Changing an antibody Fv against a PAS domain-containing protein

The target is a PAS domain-containing protein from an Anaerolineae bacterium: MTHKADLLTSFFDNADAVMYMKDGQGHFIMVNRRAAELAGLSQEELVGKTSYDLVPKDEADRVSAVDQKVRETRAPLNFKDKLTLPSGEVTLLDHKFPVSIDGYPNAIGGIAIVISE

The starting Fv, with VH and VL each numbered sequentially, is: VH: QVQLVQSGGEVKKPGASVKVSCKASGYNITDFGISWVRQAPGQGLEWMGWIDPKNGETNYEQKFQGRVTMTTDTSTGTAYMELRSLTSDDTAVYYCARTKFRITKSNNVDALGVWGQGTTVTVSS VL: DIQLTQSPDSLAVSLGERATINCKSSQSLYNSKARRNYLAWYQQKPGQPPKLLIYWASNRQSGVPDRFSGSGSGTDFTLTISSLQAEDVAVYYCQQDLEFPLTFGGGTKVDIK

Here is the predicted structure of the unmutated complex.
């Protein structure tokens, strides 16, 4: 791992904001420490999961619909959502955006702030 | 990868004690609960108790209250279960198991997502 | 304490056929705040620890084949293996995780007919 990569990893994992990337089918492919804490899993365990593994189906359907809107419009958006996570109910302000990465067509990223819990 | 590795099997006399270790790796032990579950030969699963490694809080099944002590050493990432005053009825495989999800202030109860390999304790005269 | 009763105690199923295991709880496992049923299923092969298959009654744990499914709510739950494979010969346990003490069903042994 390069020195620049070490610095970015430290920044990513020490941020209070939730940060993640999802593939085109909604699987988490990269998550920071805060995302894992909120989801109630370790970072390693959260990779590969979807919203359907973590929240009730109606909430996961809503998240998936917003994710799909980002993919279709290819434009970022902000979305305030209330989720029933394993750890309890939280309200997030989530900034979602498209990501272009070889090997991950239709990937999206997100940065979210917990605004109540 | 998340993993729980337990200490080796033991043969004990009635009246003795046994202390089984469970070393966690691949995650921070203070984030998740640890339950201990035993299984006598040919029998089903029996929950013994649970510990929160962050603060040492425990919940023991009534049958074991007074005979069992569950502890953790967060510096080594190791959980321990000590069972005292052994009888032949305590002959079993003893498992440690981690909760599927992180412990929160509002919810300690969970399914058991990661299991140790088991430790056979045989109590014979 | 919540009692769990599994049925049948054992069953034999031909390869490729459906196996169905029932678990009945002495009280509801539904939490209306979380909107979840706190019922898990485990598989245990001889000489091995239990392995989590299903959590929250119907959610498949990572790495569990699609032929395993959980259903039910409240007090009545079912584990279904849609097409039994040789590697599915095991004992299956249900477990409630609504409250301490955690309790398990008595187990269901599944064999090939």
């Amino acid at each position: 791992m390069t020195h620049k990569a070490d610095l970015l990893t430290s920044f990513f994992d020490n941020a209070d904001a939730v940060m993640y990337m999802k593939d085109g089918q909604g699987h988490f492919i990269m998550v920071n420490r805060r995302a894992a804490e909120l989801a109630g899993l370790s970072q390693e365990e959260l990779v590969g999961k979807t919203s359907y593994d973590l929240v009730p189906k109606d909430e996961a359907d809503r998240v998936s619909a917003v994710d799909q809107k980002v993919r279709e419009t290819r434009a970022p958006l902000n979305f305030k959502d209330k989720l029933t996570l394993p750890s309890g109910e939280v309200t997030l302000l989530d900034h979602k955006f498209p990501v272009s990465i070889d090997g991950y067509p239709n990937a999206i990223g997100g940065i979210a702030i917990v605004i109540s819990e | 990868q998340v993993q729980l590795v337990q200490s080796g099997g033991e043969v004990k006399k009635p009246g003795a004690s046994v202390k089984v270790s469970c070393k966690a790796s691949g995650y921070n032990i203070t984030d998740f609960g640890i339950s201990w579950v035993r299984q006598a030969p040919g029998q089903g699963l029996e929950w013994m108790g649970w510990i929160d490694p962050k603060n040492g809080e425990t919940n023991y099944e009534q049958k074991f209250q007074g005979r069992v002590t569950m502890t953790t050493d967060t510096s080594t990432g190791t959980a321990y279960m000590e069972l005292r005053s052994l009888t032949s009825d305590d002959t079993a495989v003893y498992y440690c198991a981690r909760t599927k999800f992180r412990i929160t202030k509002s919810n300690n109860v969970d399914a058991l997502g990661v299991w140790g390999q088991g430790t056979t304790v045989t109590v014979s005269s | 304490d919540i009692q769990l009763t599994q049925s049948p105690d054992s069953l034999a199923v031909s390869l490729g056929e459906r196996a169905t295991i029932n678990c009945k709880s002495s009280q509801s496992l539904y939490n209306s705040k979380a909107r979840r049923n706190y019922l898990a299923w485990y598989q245990q092969k001889p000489g091995q620890p239990p392995k989590l298959l299903i959590y929250w009654a119907s959610n498949r744990q990572s790495g569990v084949p699609d032929r395993f499914s959980g259903s039910g709510s409240g007090t009545d739950f079912t584990l279904t293996i849609s097409s039994l494979q040789a590697e599915d010969v095991a004992v299956y346990y249900c477990q409630q995780d609504l409250e301490f003490p955690l309790t398990f069903g008595g187990g269901t042994k599944v064999d090939i007919k």

Every structure and binding effect described here is inferred by computation, and none has been measured.

What happens if we change R to L at VH position 98, in CDR-H3?

Prediction: The modelled interaction gets much weaker. In the parent, VH R98 forms a salt bridge with target E45, which leucine cannot do. The mutant has no reliable placement on the target, suggesting that this charge pair helps anchor the Fv.

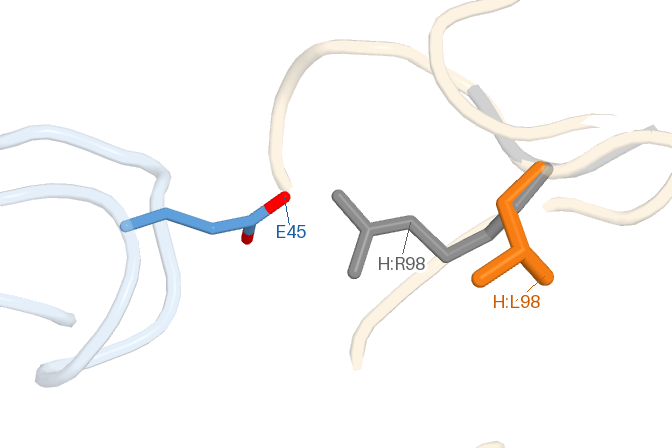
R to L at VH 98, overlaid on the parent's pose beside target E45, with the old side chain gray, the new one orange and the target blue. Only one of the repeated predictions is pictured each time, with dashes for its possible hydrogen bonds; the discussion ignores those that don't recur across predictions.

What about Y to N at VH position 27, in CDR-H1?

Prediction: The change is predicted to be neutral, and the parent stays. Tyrosine only grazes target S42, and asparagine grazes S42 and E45, so neither seems to contribute much.

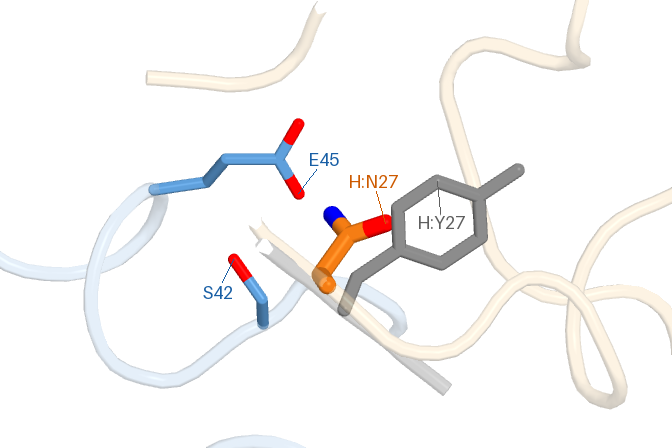
Y to N at VH 27, with target S42 and E45.

In the same loop, how does F to I at VH position 32 fare?

Prediction: Predicted binding is weaker. The phenylalanine rests against target L41, whereas isoleucine makes no lasting contact, and contacts from VH Q1 to target E44 and VH R102 to target E37 also go. Isoleucine is hydrophobic too, but probably lacks the ring's reach.

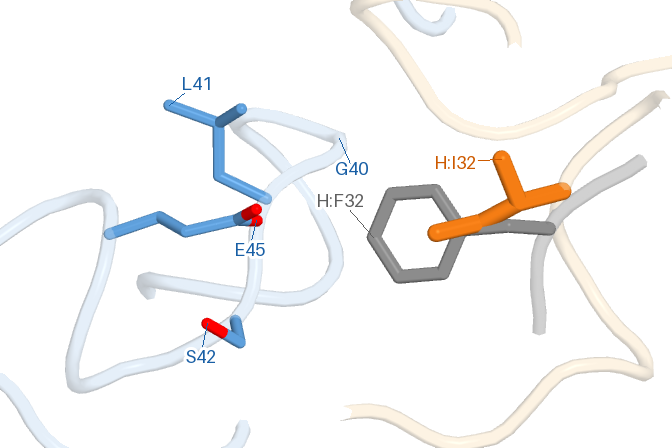
F to I at VH 32, with target G40, L41, S42 and E45.

What would you expect from G to A at VH position 26, also in CDR-H1?

Prediction: The modelled interaction is about the same, so we keep the parent. Either residue merely brushes target E44, and the added methyl group apparently finds little to do.

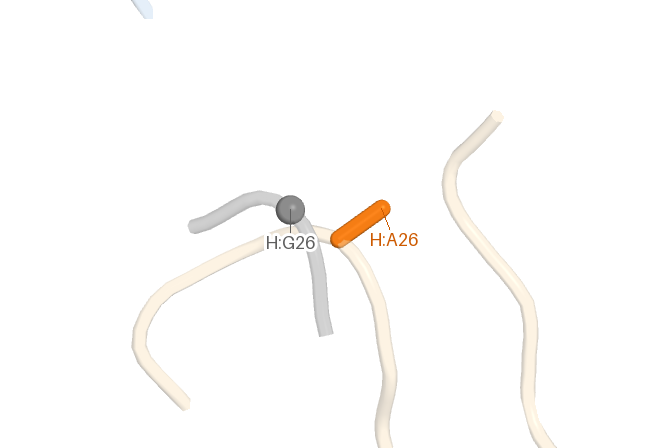
G to A at VH 26, with no target residue near enough to draw.

What if VL takes both A to Q at position 34, in CDR-L1, and Y to K at framework position 55?

Prediction: The pair is predicted to be deleterious. VL Q34 skims more of the target than alanine does, but only lightly. VL K55 loses the tyrosine's hydrogen bond to the target D53 backbone, and VH K100 now lies near the like-charged target K49. Both effects could be costly, though this mutant cannot separate the two changes.

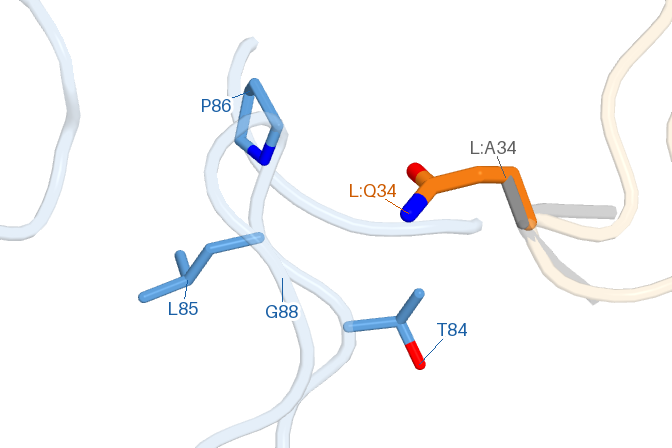
A to Q at VL 34, with target T84, L85, P86 and G88.

How about G to I at VH position 26, together with S to T at VL position 62, in CDR-L2?

Prediction: Predicted binding is essentially unchanged, and neither change is kept. Before and after, VH 26 hardly reaches target E44 and VL 62 hardly reaches target K49, which may explain the tolerance.

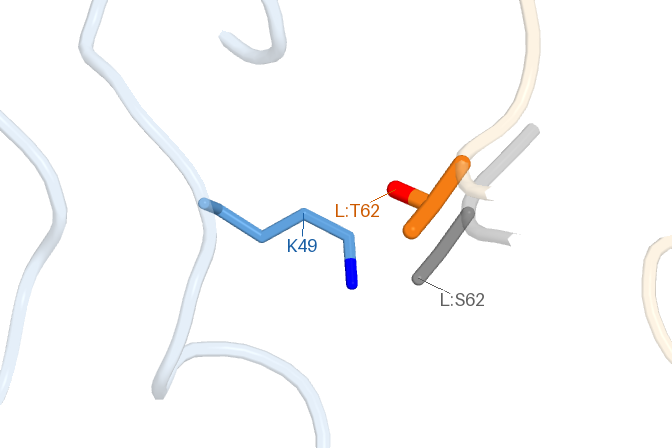
S to T at VL 62, with target K49.

What does A to P at VL position 34 do?

Prediction: Predicted binding is much weaker. Proline sits more firmly against target T84 than alanine does, but VL W56 loses its contact with target L54. Proline may constrain the loop unfavorably, since the contacts alone hardly explain so large a drop.

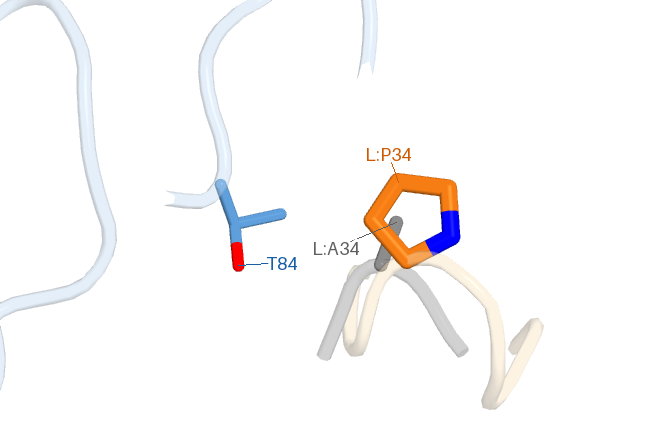
A to P at VL 34, with target T84.

Staying in CDR-L1, what follows from A to Y at VL position 34 plus R to M at VL position 36?

Prediction: The modelled interaction gets far weaker, with no dependable bound arrangement. The parent's VL R36 hydrogen-bonds to the backbone of target L54 and T84, a role methionine's side chain cannot fill. The bulky tyrosine could also be responsible.

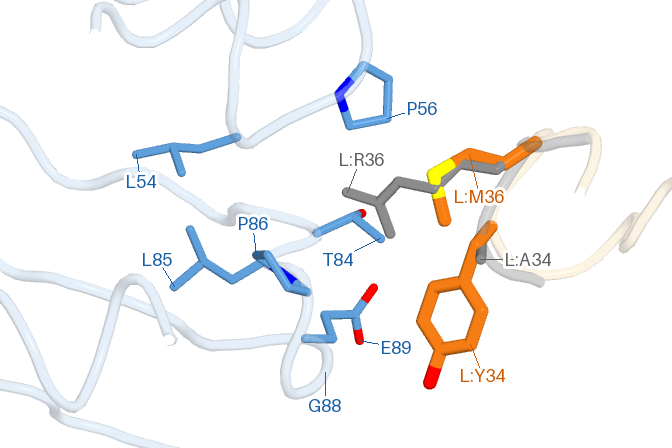
A to Y at VL 34 and R to M at VL 36, overlaid on the parent's pose near target L54, P56, T84 and P86.

In CDR-H3, what about R to F at VH position 98 with N to S at VH position 107?

Prediction: This combination is predicted to be strongly deleterious, and its position on the target is uncertain. VH N107 only brushes target P86 in the parent, so the lost salt bridge to target E45 is the likelier cause, as with leucine at VH 98.

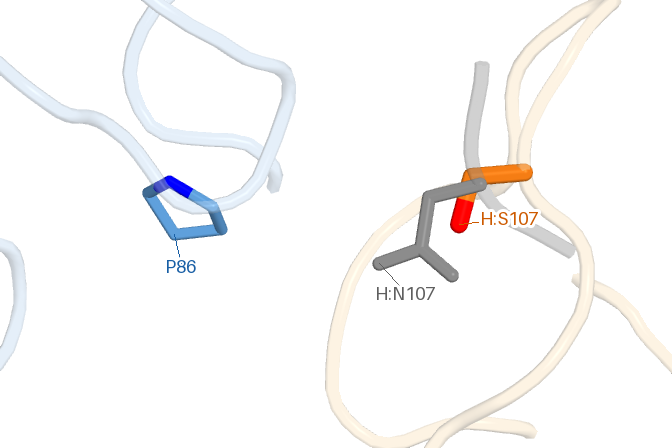
N to S at VH 107, overlaid on the parent's pose beside target P86.

What happens with T to K at VH position 104, in CDR-H3, and A to M at VL position 34?

Prediction: Predicted binding is stronger, and this mutant becomes the parent. VH K104 lies against target S87 just as threonine does. VL M34 turns alanine's glancing contact into packing with target T84 and G88. A flexible, nonpolar side chain plausibly suits that surface, but we cannot assign the gain to either change alone.

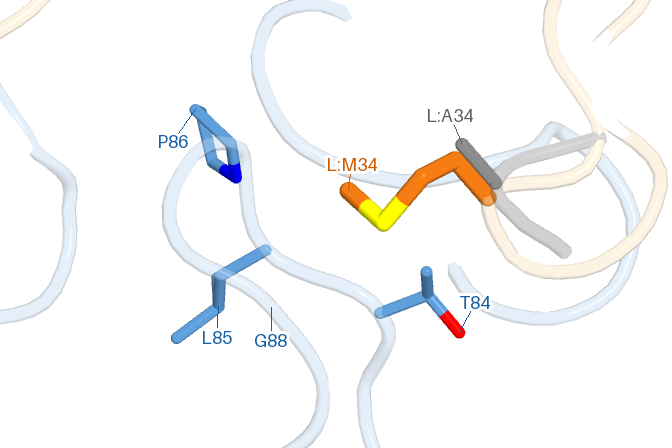
A to M at VL 34, with target T84, L85, P86 and G88.

And V to A at VH position 109, further along CDR-H3?

Prediction: The change is predicted to be beneficial and is carried forward. Neither residue keeps any contact with the target, so the contacts offer no explanation.

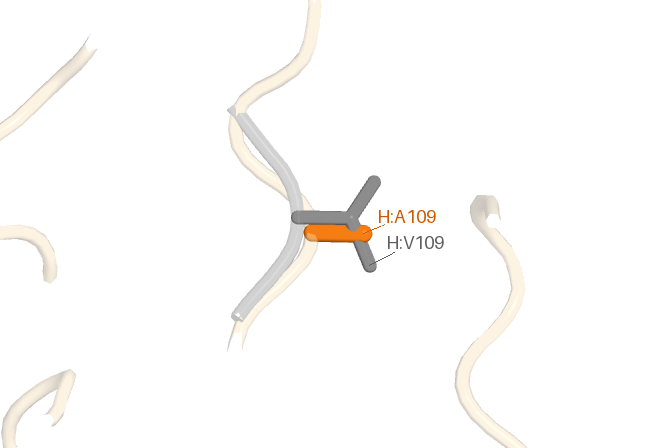
V to A at VH 109, with no target residue near enough to draw.

How does R to W at VH position 102, in the same loop, turn out?

Prediction: The modelled interaction gets much weaker. Tryptophan retains the packing with target E37 and G40 and the backbone-to-backbone hydrogen bond with G40. However, it merely lies against target L41, where arginine hydrogen-bonds to the backbone, and VH F101 comes away from target G40. Ring surface seems a poor substitute for that polar bond.

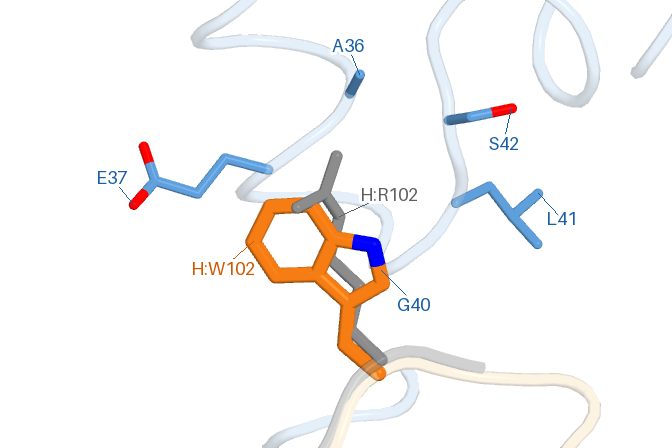
R to W at VH 102, with target E37, G40 and L41.

Next door, what do you expect from F to H at VH position 101?

Prediction: Predicted binding is weaker. Phenylalanine spans target G40, L41 and P86, while histidine holds only P86. A smaller, more polar ring probably covers this nonpolar patch less well.

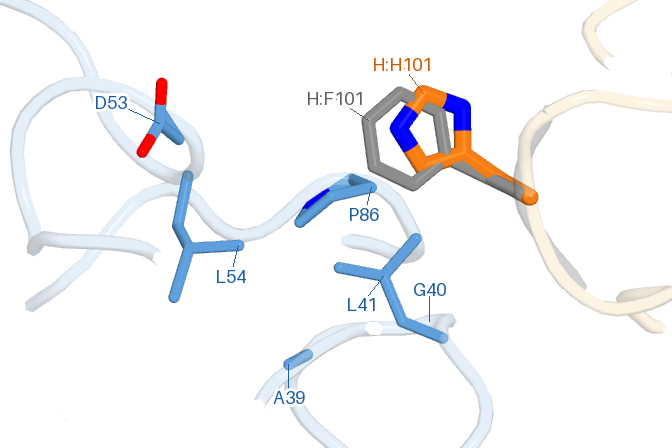
F to H at VH 101, with target G40, L41, L54 and P86.

What about Y to R at VL position 55?

Prediction: This is predicted to be strongly deleterious. The hydrogen bond to the target D53 backbone disappears, arginine finds no stable partner, and VH K100 again approaches target K49. The mutant with lysine here shows the same pattern, suggesting that a positive side chain cannot stand in for this tyrosine.

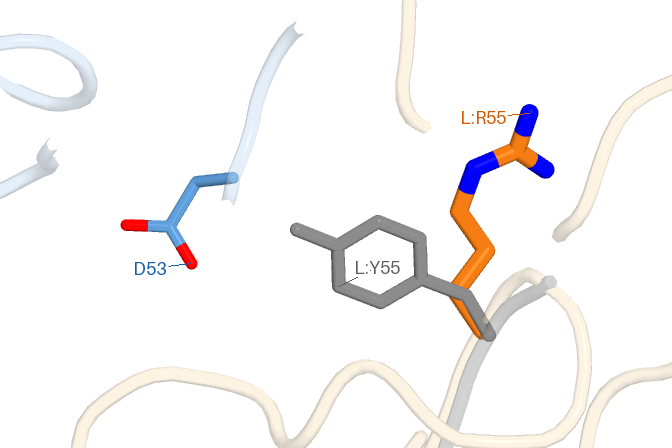
Y to R at VL 55, with target D53.

What comes of R to Q at VL position 36?

Prediction: Predicted binding is far weaker, and the mutant cannot be placed with confidence. Glutamine can donate hydrogen bonds, but it is shorter and uncharged, and may be unable to bridge the backbone of target L54 and T84. Losing this arginine could therefore also account for the earlier mutant with methionine here.

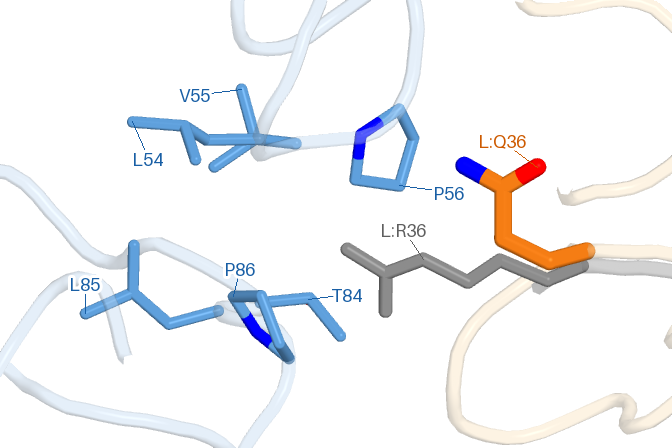
R to Q at VL 36, overlaid on the parent's pose near target L54, P56, T84 and P86.

What does F to W at VH position 101 do?

Prediction: The modelled interaction gets stronger, giving a new parent. Tryptophan keeps the contacts with target G40, L41 and P86 and reaches L54 as well. Its larger ring appears to fill the hydrophobic patch more completely.

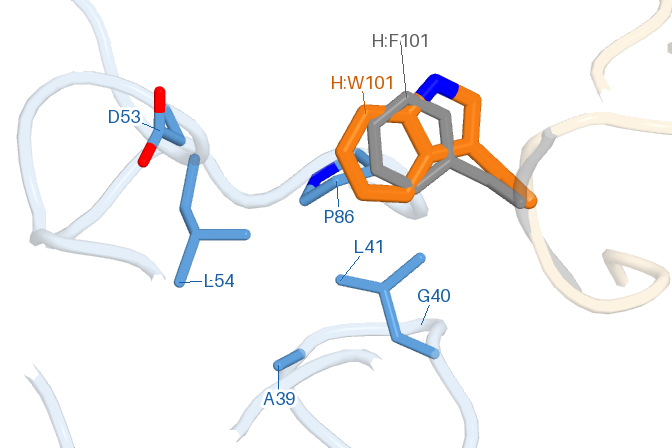
F to W at VH 101, with target G40, L41, L54 and P86.

And what of W to G at VH position 101?

Prediction: Predicted binding is much weaker, so tryptophan stays. Glycine gives up the packing across that patch and just grazes target G40. A new contact between VH F32 and target S42 evidently cannot make up for it.

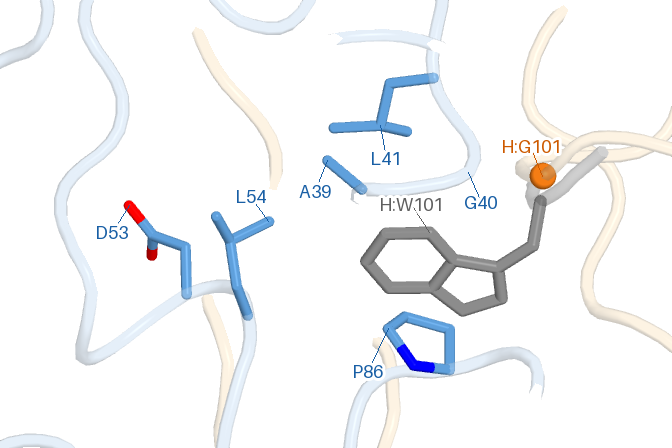
W to G at VH 101, with target G40, L41, L54 and P86.

The best design thus carries F to W at VH position 101, T to K at VH position 104, V to A at VH position 109 and A to M at VL position 34. Its modelled interface is confident, and its predicted binding is far stronger than that of the starting Fv.

Its sequence is: VH: QVQLVQSGGEVKKPGASVKVSCKASGYNITDFGISWVRQAPGQGLEWMGWIDPKNGETNYEQKFQGRVTMTTDTSTGTAYMELRSLTSDDTAVYYCARTKWRIKKSNNADALGVWGQGTTVTVSS VL: DIQLTQSPDSLAVSLGERATINCKSSQSLYNSKMRRNYLAWYQQKPGQPPKLLIYWASNRQSGVPDRFSGSGSGTDFTLTISSLQAEDVAVYYCQQDLEFPLTFGGGTKVDIK

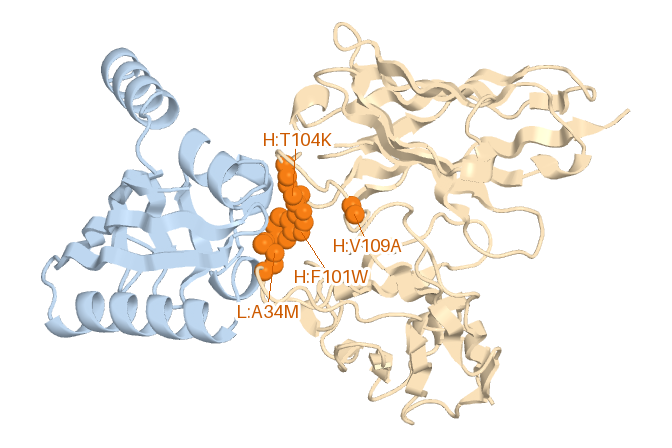
The final complex, with the target pale blue, the Fv pale orange and the changed side chains as orange spheres.

So what does this target want from a binder? The predictions favor a large aromatic side chain at VH 101, against target G40, L41, L54 and P86, with tryptophan the best of those tried. The rings of VH F32 and VL W56 rest on the same patch. Around it, the predictions favor specific polar partners: arginine at VH 98 for target E45, arginines at VH 102 and VL 36 for the target's backbone, and tyrosine at VL 55 for the backbone of target D53. VL R35 also forms salt bridges with target D58 and E59, and VL N59 bonds to the backbone of target Y52, though no mutant tests either.

Methionine at VL 34 and lysine at VH 104 are favored as a pair, and alanine at VH 109 for reasons the contacts do not reveal. VH 26, VH 27 and VL 62 look indifferent to the changes tried. The predictions argue against shrinking the rings at VH 32 and VH 101, replacing the arginines at VH 98, VH 102 or VL 36, placing a positive charge at VL 55, or putting proline at VL 34.